# Binding a greasy loop on the Rubisco small chain

The site on the bacterial ribulose bisphosphate carboxylase (Rubisco) small chain mixes hydrophobic and charged side chains, mostly on loops. A binder has to cover the greasy surface without stranding nearby charges away from water. Here the binder is a 116-residue nanobody.

Target sequence: MELRTVQQGTFAFLPPLTDEQIRDQLQWILDQGYVVSVEYTDDPSPRNLFWRMWGLPMFDVKDAAAVWLEFEACRKAFPDQYIKINGYDPIRQGQAVSFVAHWPDAGR

Starting design: QLQLVESGGGLVQAGGSMRLSCAASGSIIGYTMGWHRQAPGKQRELVAAIYGGITFYDDSVKGRFTISRDNTKNTVYLQMNSLKVEDTAVYYCARNSGESPGKLYWGQGTQVTVSS

The structures are computed rather than measured, so every effect on binding is a prediction. Numbering runs sequentially along each chain, not by an antibody scheme, and each trial edits the best design so far.

## CDR1 and CDR2 at the hydrophobic loop

Trial 1 makes Thr55Lys, which probably binds far more loosely than the starting design. The backbone of Thr55 in CDR2 hydrogen-bonds to target Tyr88, while the lysine variant cannot be placed reliably. Lysine has the same backbone, so that bond alone does not explain the loss.

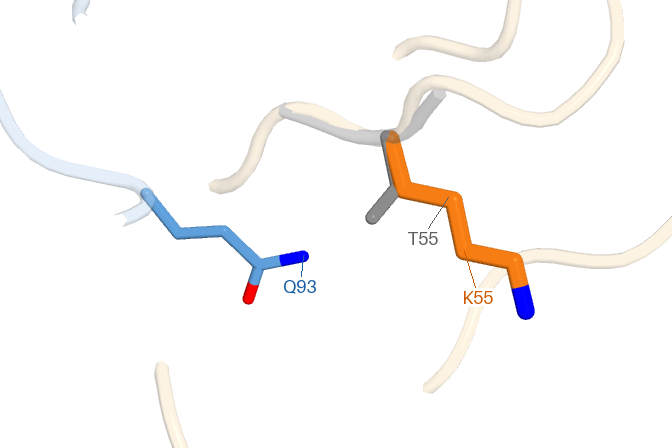
Thr55Lys overlaid on the earlier pose near target Gln93, with the old side chain gray, the new one orange and target residues blue. These views use one predicted model apiece and draw its polar contacts as dashes; some don't hold up in repeat predictions, and the text doesn't count them.

Following Thr32Ile in trial 2, the binder is predicted to hold the target less tightly. Thr32 in CDR1 rests against target Leu56 and Phe59. Isoleucine looks compatible with these greasy partners, yet no dependable complex emerges, and the contacts offer no clear reason.

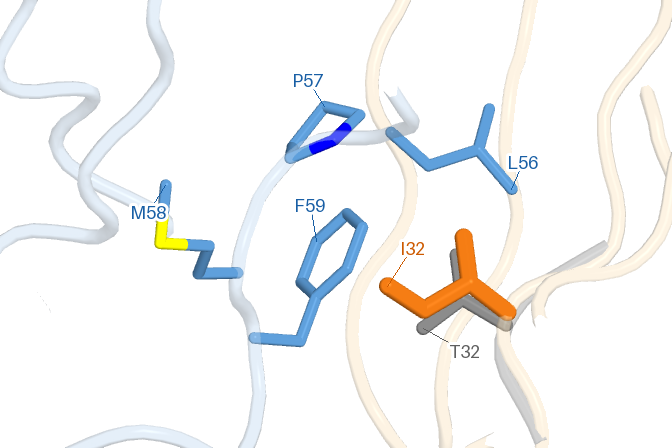
Thr32Ile overlaid on the earlier pose, with target Leu56 through Phe59.

In trial 3, calculations indicate that Gly30Asp favors complex formation, and it is carried forward. Neither residue at this CDR1 position keeps a contact with the target, so any effect is presumably indirect, perhaps through loop shape or charge.

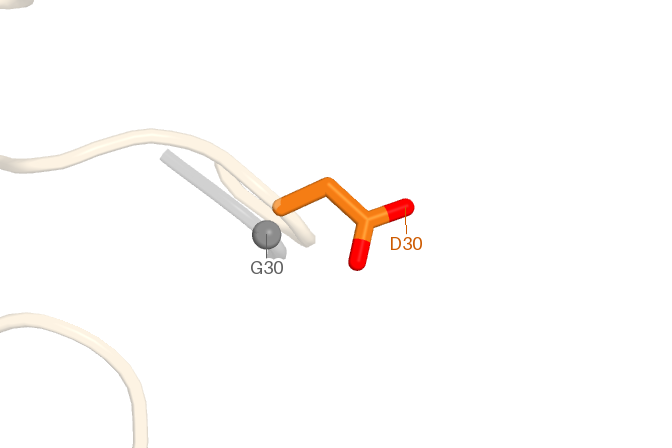
Gly30Asp, with no target residue close enough to draw.

Trial 4 makes Tyr51Asn, probably a far looser binder than the best design so far. Tyr51 in CDR2 lies against target Phe59 and Asp60, and the variant has no well-defined placement. A small amide likely cannot replace the ring's broad packing surface.

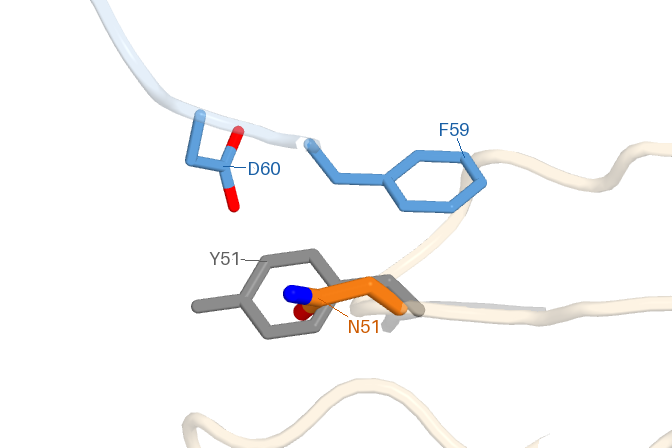
Tyr51Asn beside target Phe59 and Asp60.

Following Thr32Tyr, Ala49Glu, Tyr51Arg and Ile54Tyr in trial 5, predicted binding is far weaker. All four original residues touch target Phe59, and the variant does not dock convincingly. New charges and bulk may disrupt the packing around that ring, but no single edit can be blamed.

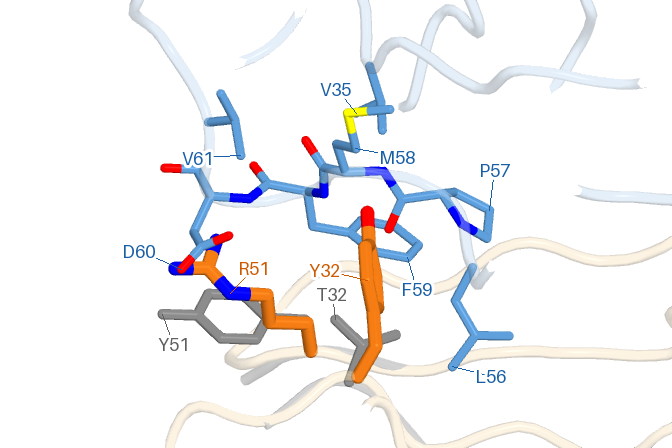
Thr32Tyr and Tyr51Arg overlaid on the earlier pose, near target Leu56, Phe59 and Asp60.

## CDR3 and the CDR2 strand contact

In trial 6, calculations indicate that Pro101Ala is roughly neutral toward complex formation, so proline stays. Pro101 in CDR3 leans on Glu70 and Ala73 of a target helix. Alanine keeps only Glu70 and adds a backbone hydrogen bond to it, while binder Gly102 loses its own, plausibly an even trade.

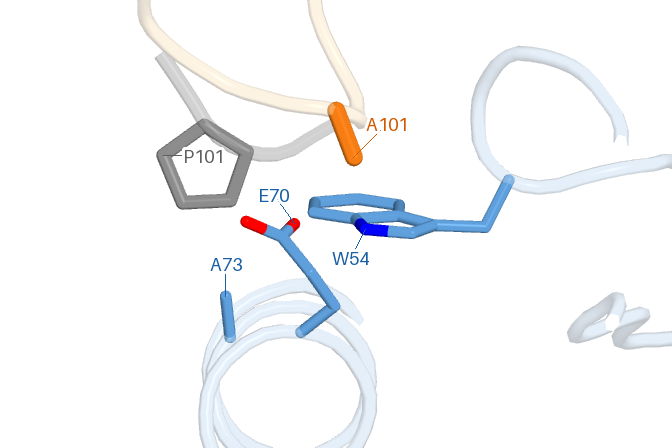
Pro101Ala with target Trp54, Glu70 and Ala73.

Trial 7 makes Lys103Tyr, which probably loosens binding greatly. Lys103 in CDR3 has no lasting target contact, yet the tyrosine variant lacks a reliable binding geometry. Direct contacts do not account for this.

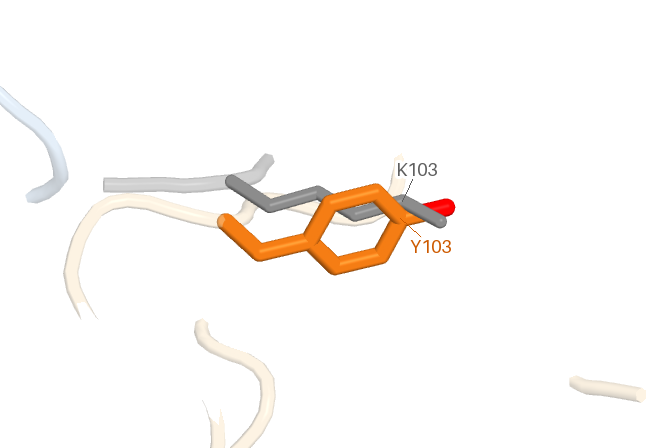
Lys103Tyr, with no target residue close enough to draw.

Following Thr55Ile in trial 8, the binder is expected to bind far less tightly. In the best design so far, Thr55 hydrogen-bonds to target Gln93 as well as making its backbone bond to target Tyr88. Isoleucine keeps the branched shape but lacks the hydroxyl, and the complex becomes uncertain.

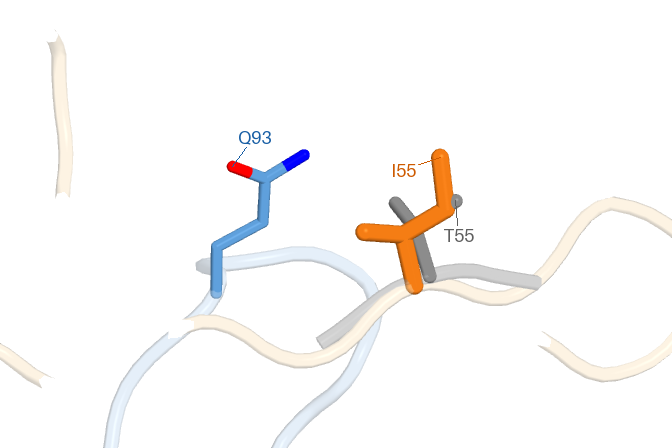
Thr55Ile beside target Gln93.

In trial 9, calculations indicate that Thr55Leu strongly disfavors complex formation. Leucine's side chain cannot hydrogen-bond to target Gln93 either, and again no trustworthy pose results. Threonine may help hold this edge of CDR2 in place, at least with its present neighbors.

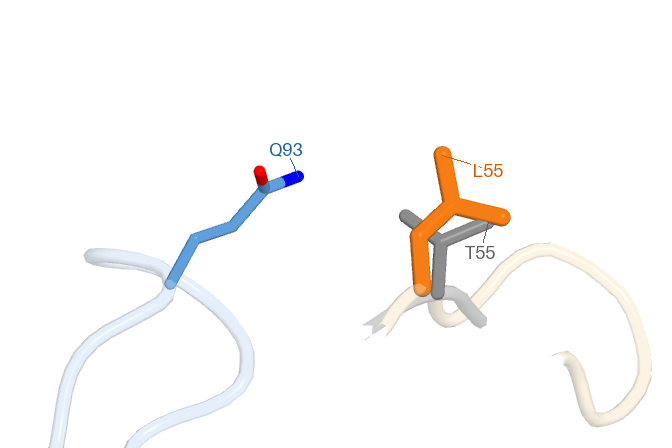
Thr55Leu beside target Gln93.

Trial 10 makes Asn96Met, probably far looser than the best design so far. Asn96 in CDR3 only grazes target Leu56. Methionine could in principle add hydrophobic contact, but the variant finds no settled position, a loss that so slight a contact leaves unexplained.

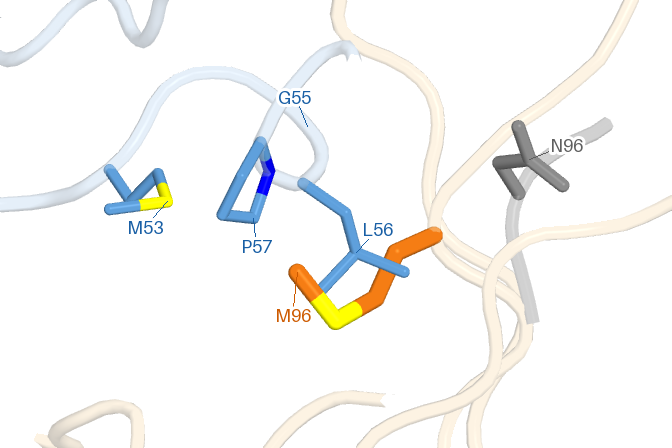
Asn96Met overlaid on the earlier pose, with target Met53, Gly55, Leu56 and Pro57.

Following Thr32Ile, Tyr51Val, Arg95Leu and Leu104Ile in trial 11, modeled binding is far weaker. Binder Thr32, Leu104 and, marginally, Arg95 meet target Leu56, while Tyr51 covers target Phe59. The variant cannot be placed with confidence. Losing the ring echoes trial 4, though the edits' effects cannot be separated.

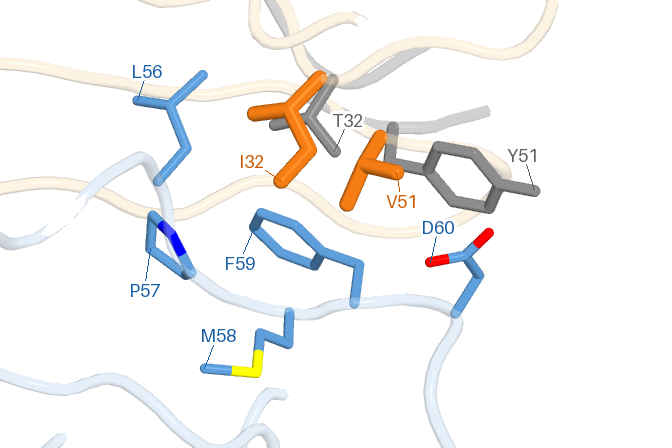
Thr32Ile and Tyr51Val overlaid on the earlier pose, with target Leu56 through Asp60.

In trial 12, calculations indicate that Pro101Arg favors complex formation, and it joins Gly30Asp in the best design so far. Where proline touches target Glu70 and Ala73, arginine lies along target Met58, Val61 and Glu70 and forms a salt bridge with Asp60. Binder Ala49 gains contact with target Pro57, while Gly102 loses its backbone bond to target Glu70. Arginine probably suits this mixed patch because its hydrocarbon stem can pack while its tip pairs with an acid.

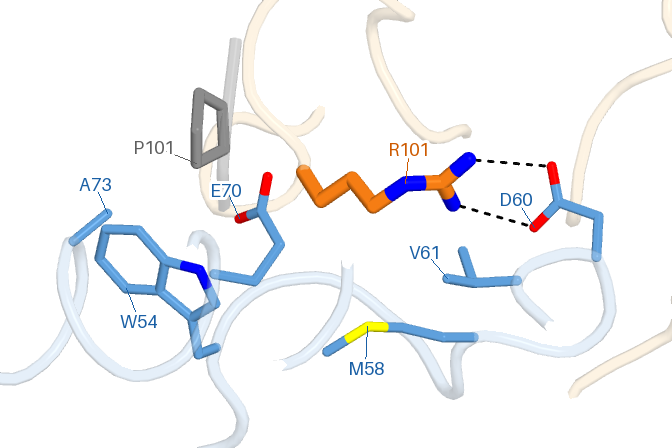
Pro101Arg among target Met58, Asp60, Val61 and Glu70.

## Around target Leu56 and Phe59

Trial 13 makes Ala94Ile, which probably loosens binding. Ala94 at the base of CDR3 scarcely reaches target Leu56, and isoleucine does pack against it. However, binder Gln43 loses its packing against target Arg52, and binder Ala49 against target Pro57, suggesting that the added bulk shifts the surrounding fit.

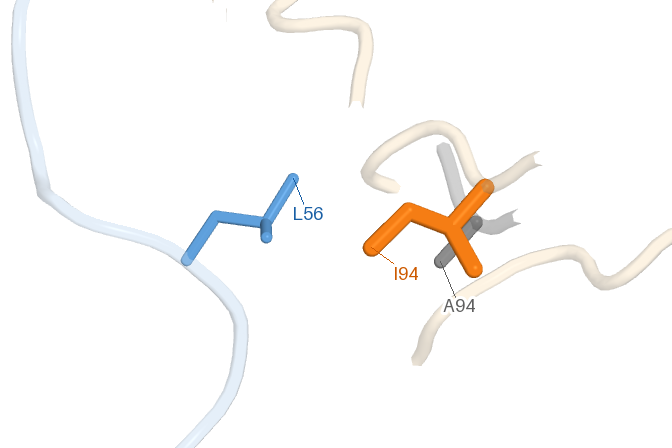
Ala94Ile beside target Leu56.

Following Thr32Met in trial 14, the binder is predicted to bind far less tightly. Methionine keeps the contacts with target Leu56 and Phe59 and extends to Asp60, but binder Arg101 no longer rests on target Met58 and Val61. The longer side chain may crowd the arginine.

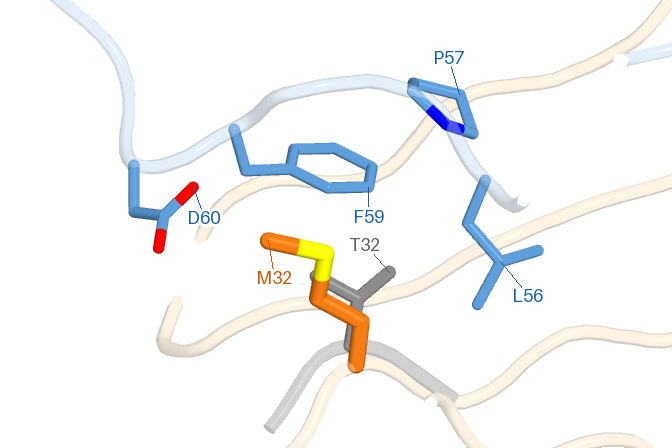
Thr32Met with target Leu56, Pro57, Phe59 and Asp60.

In trial 15, calculations indicate that Thr32Ile, Gly52Asp, Thr55Lys and Gly102Ala together favor complex formation, and all four are carried forward. Ile32 retains target Leu56 and Phe59, and position 52 in CDR2 has no persistent contact before or after. Lys55 gives up threonine's hydrogen bonds and only brushes target Phe59, Tyr88 and Pro90. Ala102 packs against target Trp54, which glycine merely skims.

Elsewhere, binder Tyr57 gains a backbone bond to target Tyr88 and binder Ile54 reaches target Pro90, while Ala49 and Arg101 let go of target Pro57 and Val61, respectively. Thr32Ile and Thr55Lys are each unfavorable alone in the starting design, so a rearranged CDR2 contact may help accommodate them here. No one edit can take the credit.

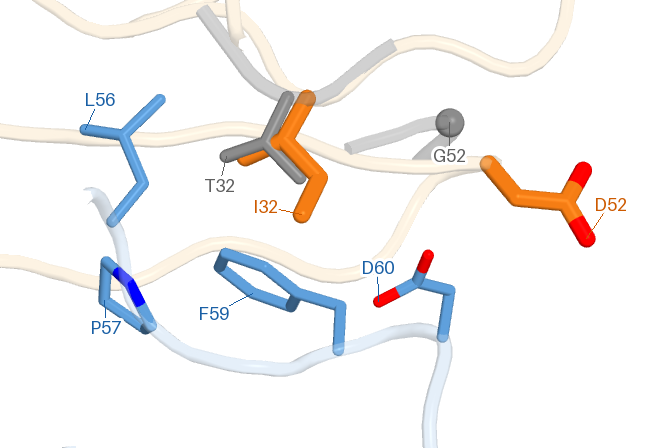
Thr32Ile and Gly52Asp with target Leu56, Pro57, Phe59 and Asp60.

Trial 16 makes Ala102Asn, probably indistinguishable from the best design so far, and alanine stays. Both residues sit against target Trp54, and the amide adds no evident hydrogen bond.

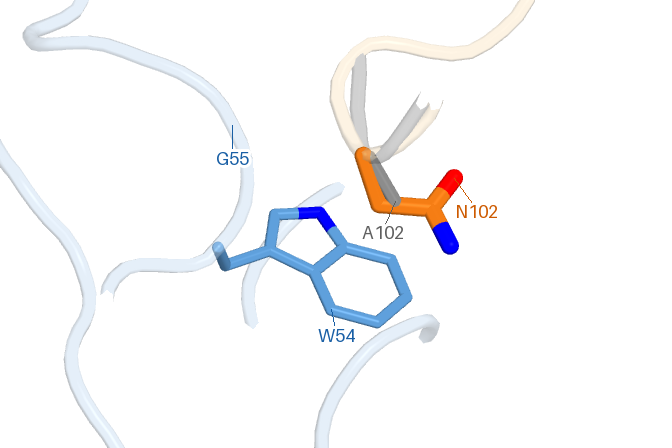
Ala102Asn beside target Trp54 and Gly55.

Following Tyr51Trp in trial 17, the binder is expected to bind about as tightly as before, so tyrosine stays. Tryptophan covers the same target Phe59 and Asp60, and binder Ala49 regains target Pro57. Set beside the asparagine result, this suggests that an aromatic face matters more than tyrosine's hydroxyl.

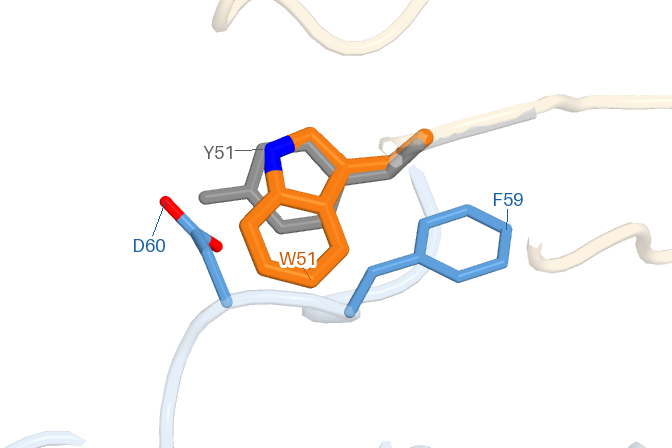
Tyr51Trp beside target Phe59 and Asp60.

In trial 18, calculations indicate that Ile54Gln, Arg95Ser, Arg101Tyr and Leu104Asn together strongly disfavor complex formation. The edits remove the salt bridge to target Asp60 and a light touch on Leu56, and put amides where hydrophobic side chains cover target Phe59, Pro90, Gly55 and Leu56. No credible complex remains, and each edit's share is unknown.

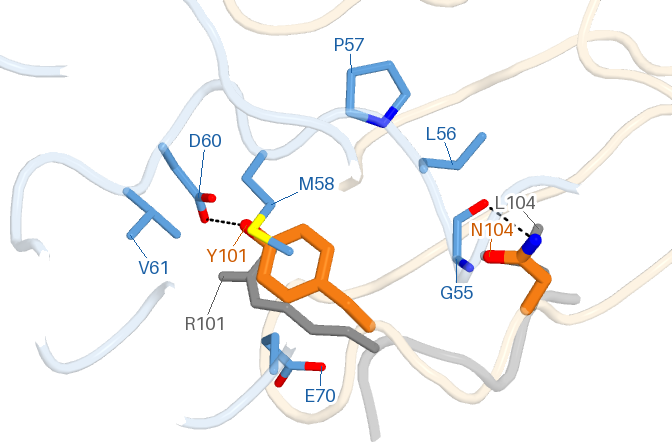
Arg101Tyr and Leu104Asn near target Gly55, Leu56, Asp60 and Glu70.

## The whole interface

The best design overall comes from trial 15 and is predicted to bind far better than the start. It carries Gly30Asp, Thr32Ile, Gly52Asp, Thr55Lys, Pro101Arg and Gly102Ala, and its interface is modeled with confidence.

Final design: QLQLVESGGGLVQAGGSMRLSCAASGSIIDYIMGWHRQAPGKQRELVAAIYDGIKFYDDSVKGRFTISRDNTKNTVYLQMNSLKVEDTAVYYCARNSGESRAKLYWGQGTQVTVSS

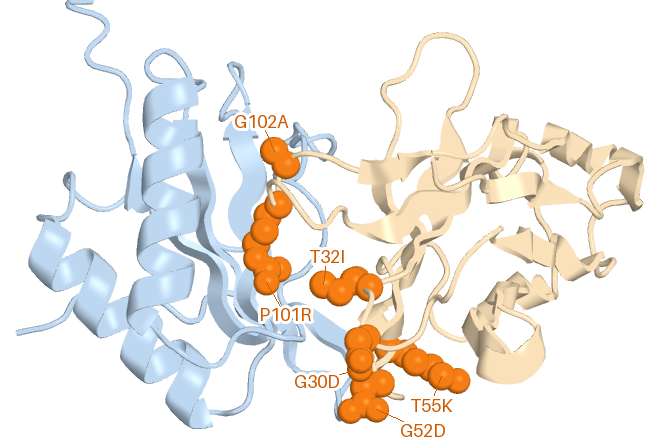
The final complex, with the target pale blue, the binder pale orange and side chains that differ from the start as orange spheres.

The predictions favor a close hydrophobic cover over target Leu56, Pro57 and Phe59, supplied by binder Ile32, Leu46, Ala49, Ile54, Phe56 and Leu104, with an aromatic ring at position 51. At the rim they favor arginine at 101 to pair with target Asp60, and accept alanine or asparagine at 102 against target Trp54. Binder Tyr57 and Lys62 hydrogen-bond to target Tyr88 and Gln93, while framework Lys42, Gln43 and Glu45 cover target Phe50 and Arg52. Binder Asp30 is favored without a steady contact.

The predictions argue against a small polar residue at binder position 51, methionine at 32 or 96, isoleucine at 94, tyrosine at 103, and isoleucine or leucine at 55. Ile32 and Lys55 appear in a favored design only alongside other edits, so they are best kept with those partners.